# Replacements in a minibinder against a DUF4224 protein

The starting design is an 81-residue, three-helix minibinder against a DUF4224 domain-containing protein from Gammaproteobacteria.

Target: MTTPERRHDPNPAELRTGLTAEQRQAVETLEHFGWQLRFVRRPLFRDPIPVLFDRSGERYVVLQPDGTLDESQTLKLRD

Starting binder: MKKLSKKELKRLRKNARKQFKSLRRLERNFPARIALQLVRIILESLPDMMAEYNPKVFAKVFERAEKMYNDLKAKLKAEQQ

Computed backbone of the complex, before any changes:
């Protein structure tokens, strides 16, 4: 039996764990257009919140459980 | 200047077909408000893809996404009336 370990490197399947149907479809679509699912925020007892980055890594979008984008956190942080 | 190989072009065309299909599913499966947000950021990313890849392969995808964006905007404006 292996002792559980803390990890900082989620694999692709682990990232998609628990995503809503809307989030999964949005992620799949955005990935076809060069966006990358990089990490998922997982607040306690709530739906996960995936974060996708564009190809350059300069922009990101945050998906809400219904597939809505939270644009308050897009790219403006560079300036 | 440097052209893509036949293998690379085939891969890009296959991806473009997947992009078409995903845009249609997006339009069908999401409320217009959400679909509009998603297609907008897709349109913002397409110029980078066209510059990196072959513009002819992505021209039809860009046209489809642009049409969808405009149609969704019109739908939401009518719904606000």
């Amino acid at each position: 039996m292996t002792t559980p370990e803390r990890r900082h490197d989620p694999n692709p399947a682990e990232l998609r764990t628990g995503l809503t149907a809307e989030q999964r479809q949005a992620v799949e679509t955005l990935e076809h257009f060069g966006w990358q699912l990089r990490f998922v925020r997982r607040p306690l007892f709530r739906d996960p919140i995936p974060v996708l980055f564009d190809r350059s890594g300069e922009r990101y979008v945050v998906l809400q459980p219904d597939g809505t984008l939270d644009e308050s956190q897009t790219l403006k942080l560079r300036d | 200047m440097k052209k893509l190989s036949k293998k690379e072009l085939k891969r890009l065309r296959k991806n473009a077909r997947k992009q078409f299909k995903s845009l249609r599913r997006l339009e069908r499966n999401f409320p217009a408000r959400i679909a509009l947000q998603l297609v907008r950021i897709i349109l913002e990313s397409l110029p980078d893809m066209m510059a990196e890849y072959n513009p002819k392969v992505f021209a039809k995808v860009f046209e489809r996404a642009e049409k969808m964006y405009n149609d969704l905007k019109a739908k939401l404006k009518a719904e606000q009336q």

Binder helices 1 and 2 form most of the interface. The binder's L23, I42, L46, M49 and V61 gather around target F33, while its L38 and I41 lie against target L69. Salt bridges join binder R25, R40, E44 and E52 to target E28, E71, R59 and R55, respectively.

Every structure and outcome here is a model prediction, not an experimental result. Each mutant is built on and compared with the template, the best design so far.

## K18→H

Binder K18, in helix 1, rests against target H32. With histidine here, the binder is predicted to bind about equally well. H18 keeps the same contact, suggesting that it does not depend on lysine's charge. The template stays.

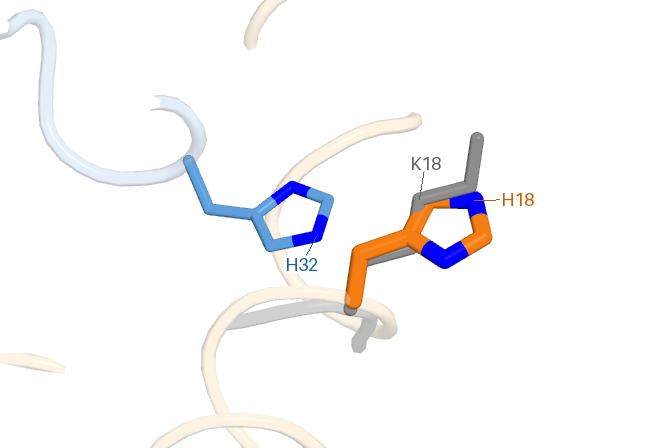
K18→H beside target H32, with the old side chain gray, the new one orange and the target blue. Each close-up shows one of several predicted models, with close polar atoms joined by dashes; the text counts only contacts that most of the models share.

## F30→Y

Binder F30, in the loop after helix 1, lies against target E22, Q25 and A26. Swapped into the template, tyrosine impairs predicted binding. Y30 hydrogen-bonds to the backbone of target E22 and A26. Elsewhere, binder I34 gains target T68 and binder I42 loses target L30. The new bonds may not repay the cost of stripping water from the hydroxyl.

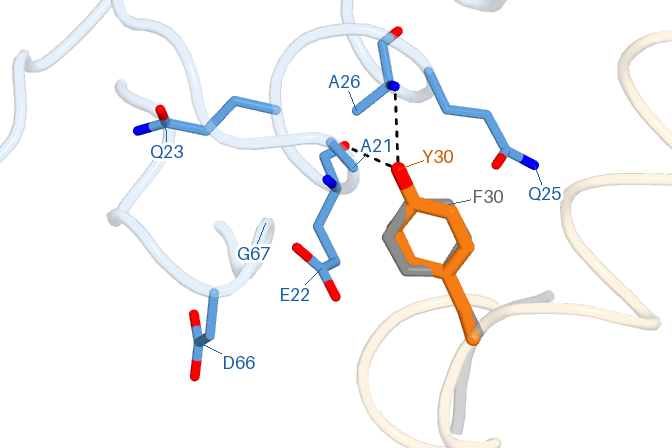
F30→Y among target residues including E22, Q25 and A26.

## K14→R

Binder K14, in helix 1, makes no lasting target contact. If it became arginine, predicted binding would probably be untouched. R14 does not engage the target either, and it preserves the charge, which may explain the indifference.

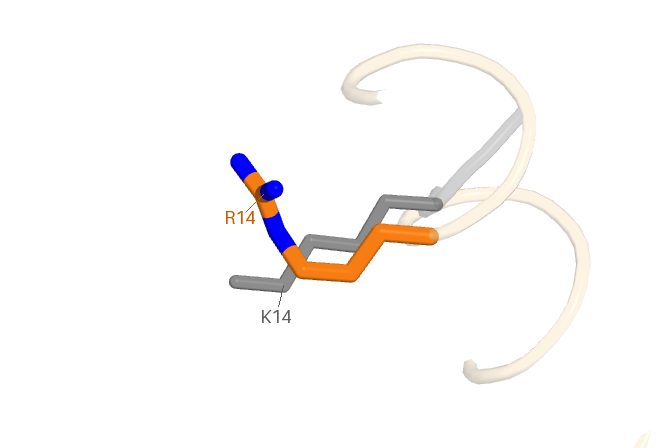
K14→R, with no target residue near enough to draw.

## Q19→N and L46→I

Binder Q19, in helix 1, touches target H32 and F33 and hydrogen-bonds to the H32 backbone. Binder L46, in helix 2, also meets F33. Checked in silico, the pair looks like a downgrade. Both new residues touch F33, but N19 loses H32 altogether. Asparagine may be too short, although isoleucine could share the blame.

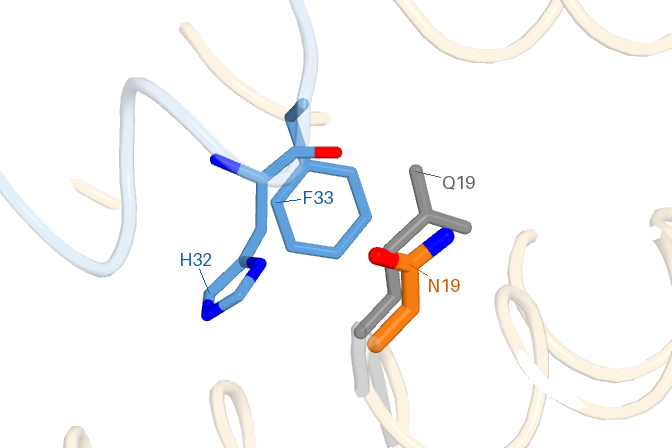
Q19→N beside target H32 and F33.

## I42→W and Y53→R

Binder I42, in helix 2, sits against target L30 and F33, and binder loop residue Y53 hydrogen-bonds to target R55. Judged against the template, this mutant's predicted hold is far looser. It has no reliable placement from which to read contacts. Tryptophan may overfill the site, and arginine may repel R55.

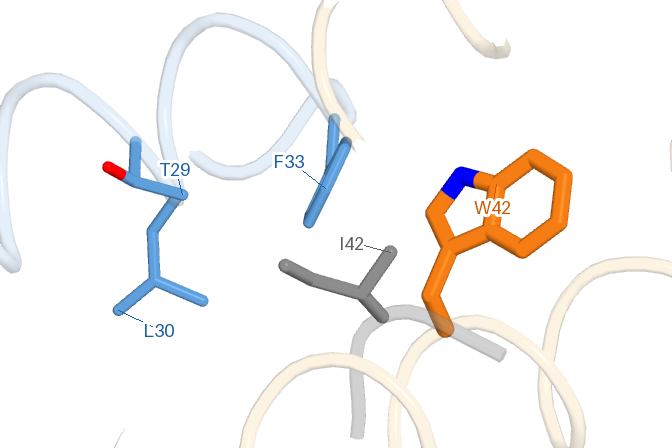
I42→W with target T29, L30 and F33.

## K18→N and I42→F

Binder K18 touches target H32, and binder I42 touches target L30 and F33. If both replacements are made, the binder is expected to bind far worse. Again the bound arrangement is uncertain. A second setback with an aromatic at binder position 42 suggests limited room, though neither mutant isolates that replacement.

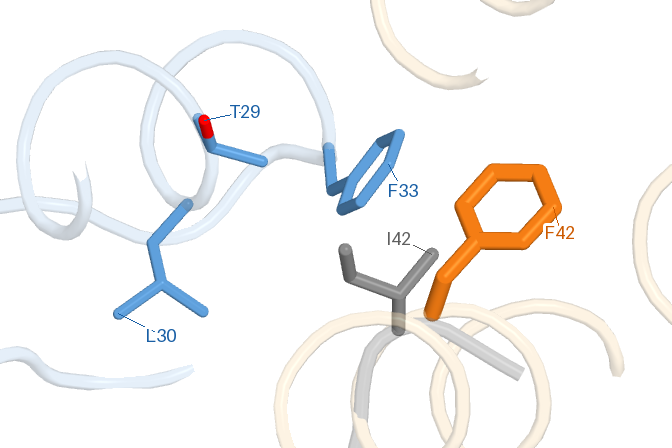
I42→F with target T29, L30 and F33.

## R25→S and Q37→I

Binder R25, in helix 1, pairs with target E28 and makes a backbone hydrogen bond to target Q25. Binder Q37, in helix 2, touches target L69 and hydrogen-bonds to its backbone. Swapped into the template, these replacements severely impair modelled binding. S25 only grazes Q25, I37 touches L69 without the bond, and binder I34 loses target D66. The missing polar links are a likely cause, but their shares cannot be separated.

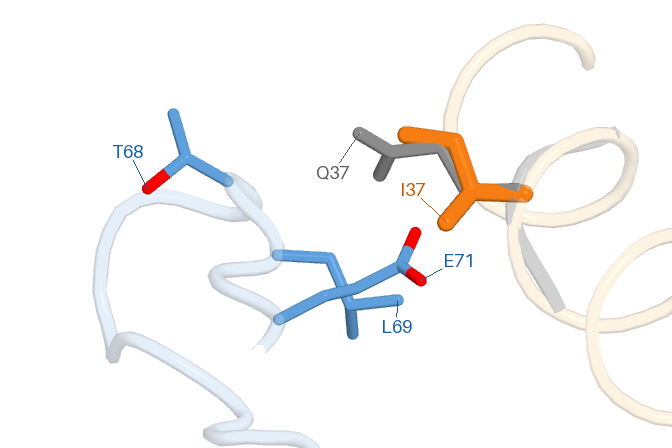
Q37→I near target T68, L69 and E71.

## L26→A and L46→F

Binder L26, in helix 1, brushes target Q25 and T29, while binder L46 meets target F33. If both were replaced, predicted binding would probably be much the same. A26 still skims Q25, and F46 keeps F33. Nearby packing rearranges, and binder R25 loses its salt bridge to target E28. Gains and losses may cancel, and the template stays.

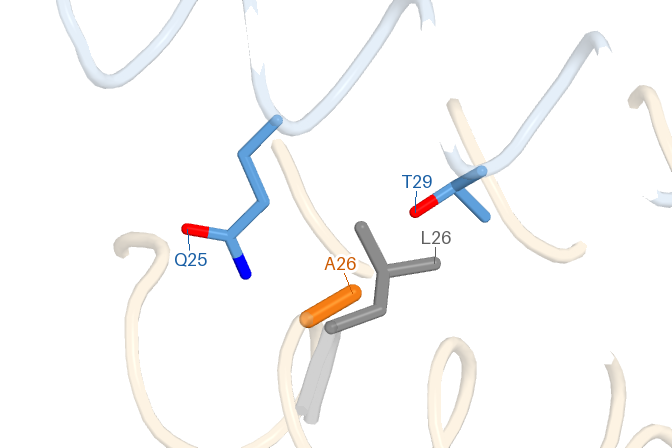
L26→A beside target Q25 and T29.

## Q19→M and M49→F

Binder Q19 contacts target H32 and F33, and binder M49, in helix 2, contacts F33. Checked in silico, the pair looks like a wash. M19 retains both neighbors without the hydrogen bond to H32, F49 lies against target R55 instead of F33, and binder S45 loses its bond to the F33 backbone. Set beside the asparagine mutant, this suggests that reach matters more than hydrogen bonding at binder position 19.

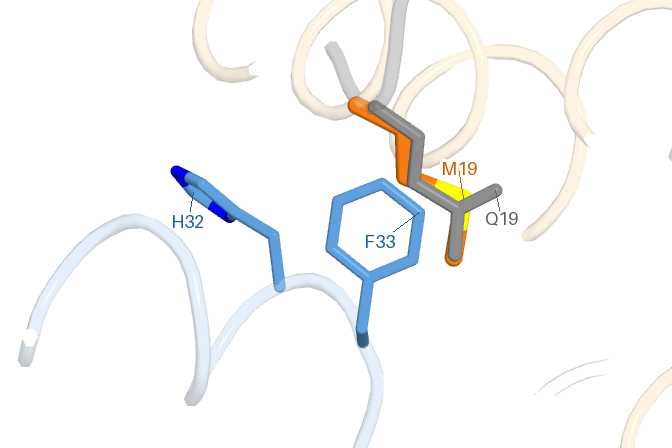
Q19→M beside target H32 and F33.

## P47→E

Binder P47 lies within helix 2 and has no persistent target contact. Judged against the template, the glutamate mutant's predicted hold is firmer. E47 also stays clear of the target, so its contacts do not explain the gain. Proline lacks the backbone NH that a helix uses for hydrogen bonding, and removing it may steady helix 2. This mutant becomes the template.

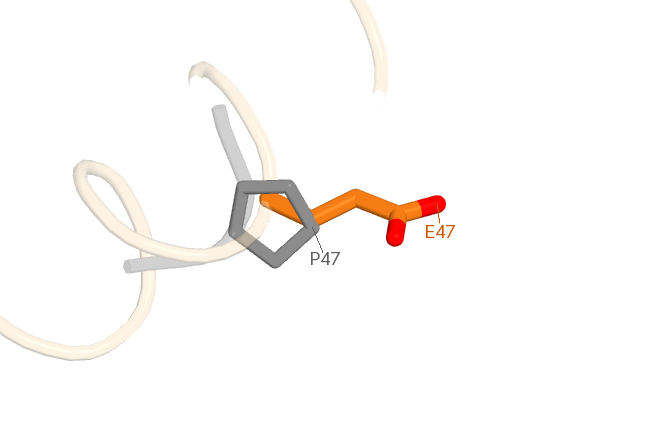
P47→E, with no target residue near enough to draw.

## S45→V and M49→S

In helix 2 of the new template, binder S45 hydrogen-bonds to target W35, and binder M49 touches target F33 and R55. With both replacements, the binder is predicted to bind far worse. No dependable pose emerges. Valine has no hydroxyl to offer W35, and serine lacks methionine's nonpolar reach, so either or both could be responsible.

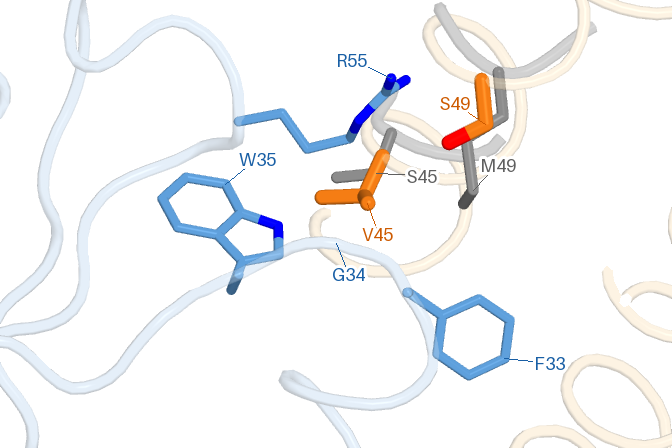
S45→V and M49→S laid onto the template's pose, with target F33, G34, W35 and R55.

## N15→D and L38→Y

Binder N15, in helix 1, hydrogen-bonds to the backbone of target H32. Binder L38, in helix 2, contacts target A26, L30 and L69. Swapped into the template, the pair boosts predicted binding. Y38 keeps those neighbors, adds target L63 and G67, and hydrogen-bonds to the G67 backbone. D15 disengages, and binder F30 and I34 give up some packing. Tyrosine's larger ring and anchored hydroxyl plausibly help, but its effect is not isolated. Both replacements join E47 in the template.

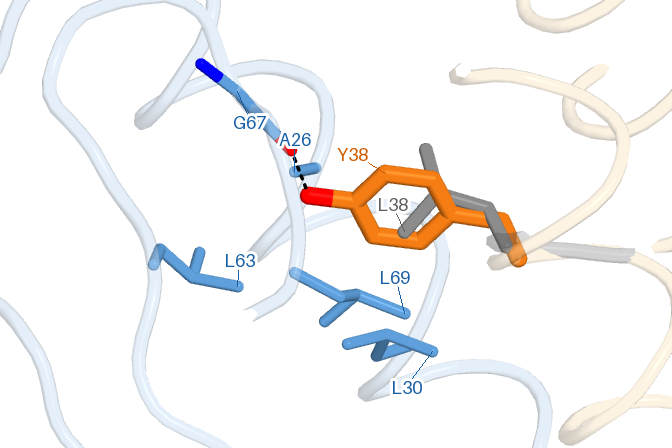
L38→Y among target A26, L30, L63, G67 and L69.

## E63→N

Binder E63, in helix 3, has no regular partner on the target. If it became asparagine, computed binding would probably be unaffected. N63 likewise stays out of the interface, so this charge seems to matter little. The template keeps E63.

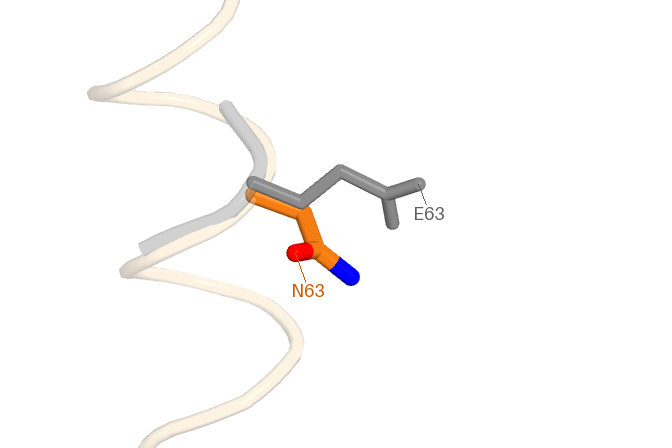
E63→N, with no target residue near enough to draw.

## Y38→L and E44→D

Binder Y38 sits among target A26, L30, L63, G67 and L69, while binder E44, in helix 2, pairs with target R59. Checked in silico, this mutant looks like a downgrade. L38 loses L63 and G67, though binder F30 and I34 recover some packing. D44 loses the salt bridge, presumably because aspartate is shorter. The result fits a preference for tyrosine, but either loss could account for it.

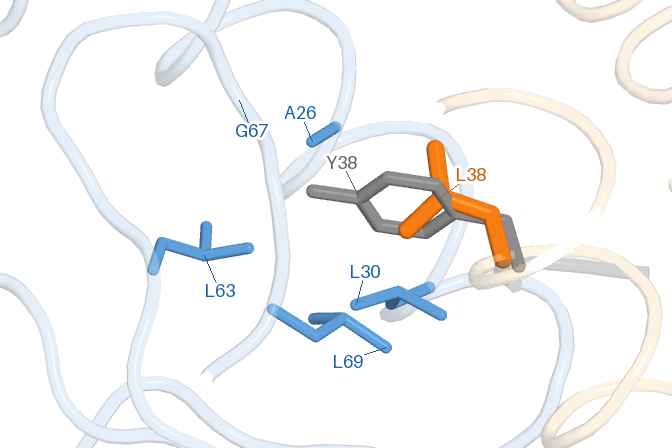
Y38→L among target A26, L30, L63, G67 and L69.

## L23→D

Binder L23, in helix 1, presses against target F33. Judged against the template, the aspartate mutant's predicted hold is far looser. Its position on the target cannot be assigned with confidence. The likely reason is the cost of burying a charge in the nonpolar cluster around F33.

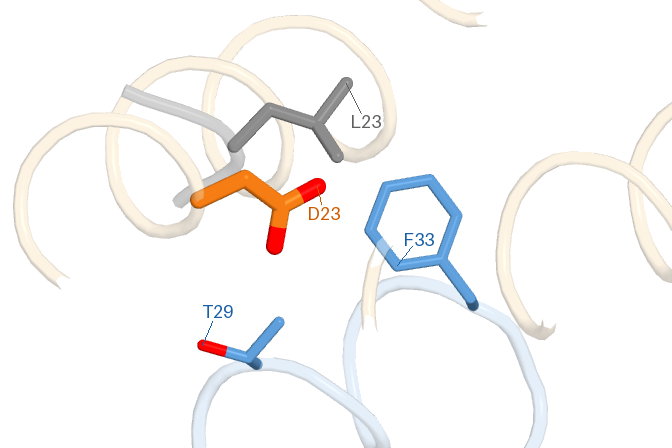
L23→D laid onto the template's pose, with target T29 and F33.

## S22→Q and L26→F

In helix 1, binder S22 touches target T29, and binder L26 grazes target Q25. If both are replaced, the binder is expected to bind worse. Q22 hydrogen-bonds to target E28 and T29 and reaches H32, while F26 lies against target A26 and T29. These added contacts do not explain the decline, though the extra bulk may strain the fit.

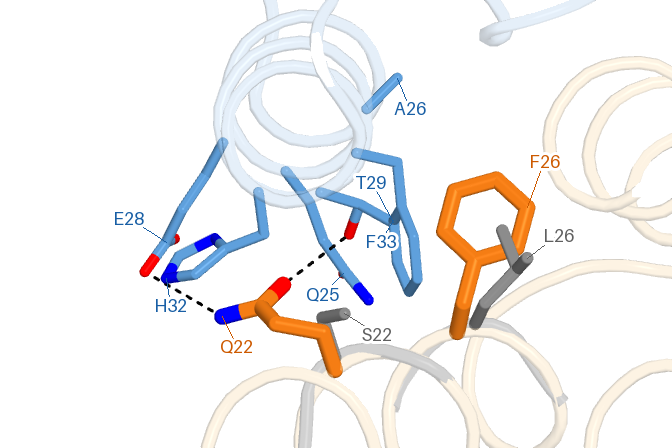
S22→Q and L26→F with target Q25, A26, E28, T29, H32 and F33.

## The design with N15→D, L38→Y and P47→E

The best design overall carries these three replacements. It is predicted to bind better than the start, and its interface is modelled with confidence.

Final binder: MKKLSKKELKRLRKDARKQFKSLRRLERNFPARIALQYVRIILESLEDMMAEYNPKVFAKVFERAEKMYNDLKAKLKAEQQ

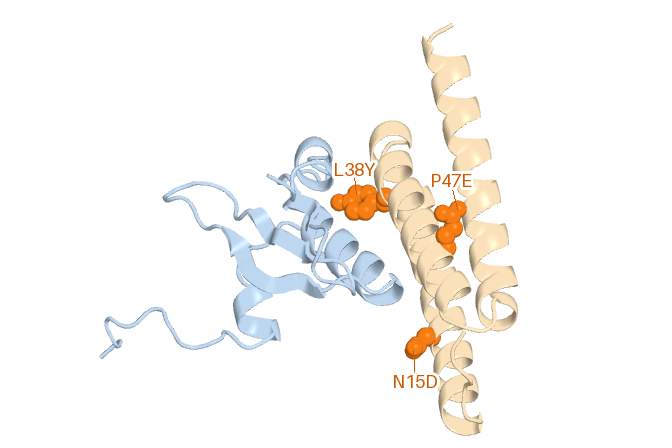
The final complex, with the target pale blue, the binder pale orange and side chains that differ from the start as orange spheres.

## What this target wants

The predictions favor a nonpolar cradle for target F33, built from binder positions 23, 42, 46, 49 and 61. Leucine suits 23 and isoleucine suits 42, while 46 and 49 accept phenylalanine in the pairs tried. At binder position 38, they appear to favor tyrosine, which reaches target L63 and bonds to the backbone of target G67.

Around this core, the favored designs keep a long side chain at binder position 19 against target H32. They also keep polar links from binder R25, Q37, E44 and S45 to target E28, the L69 backbone, R59 and W35, respectively. These preferences come from paired replacements, so each is tentative.

Single replacements in the binder argue against aspartate at 23, tyrosine in place of F30, and proline at 47, where glutamate does better. Paired ones caution against aromatics at 42, valine at 45 with serine at 49, and enlarging 22 and 26 together, even though that adds contacts.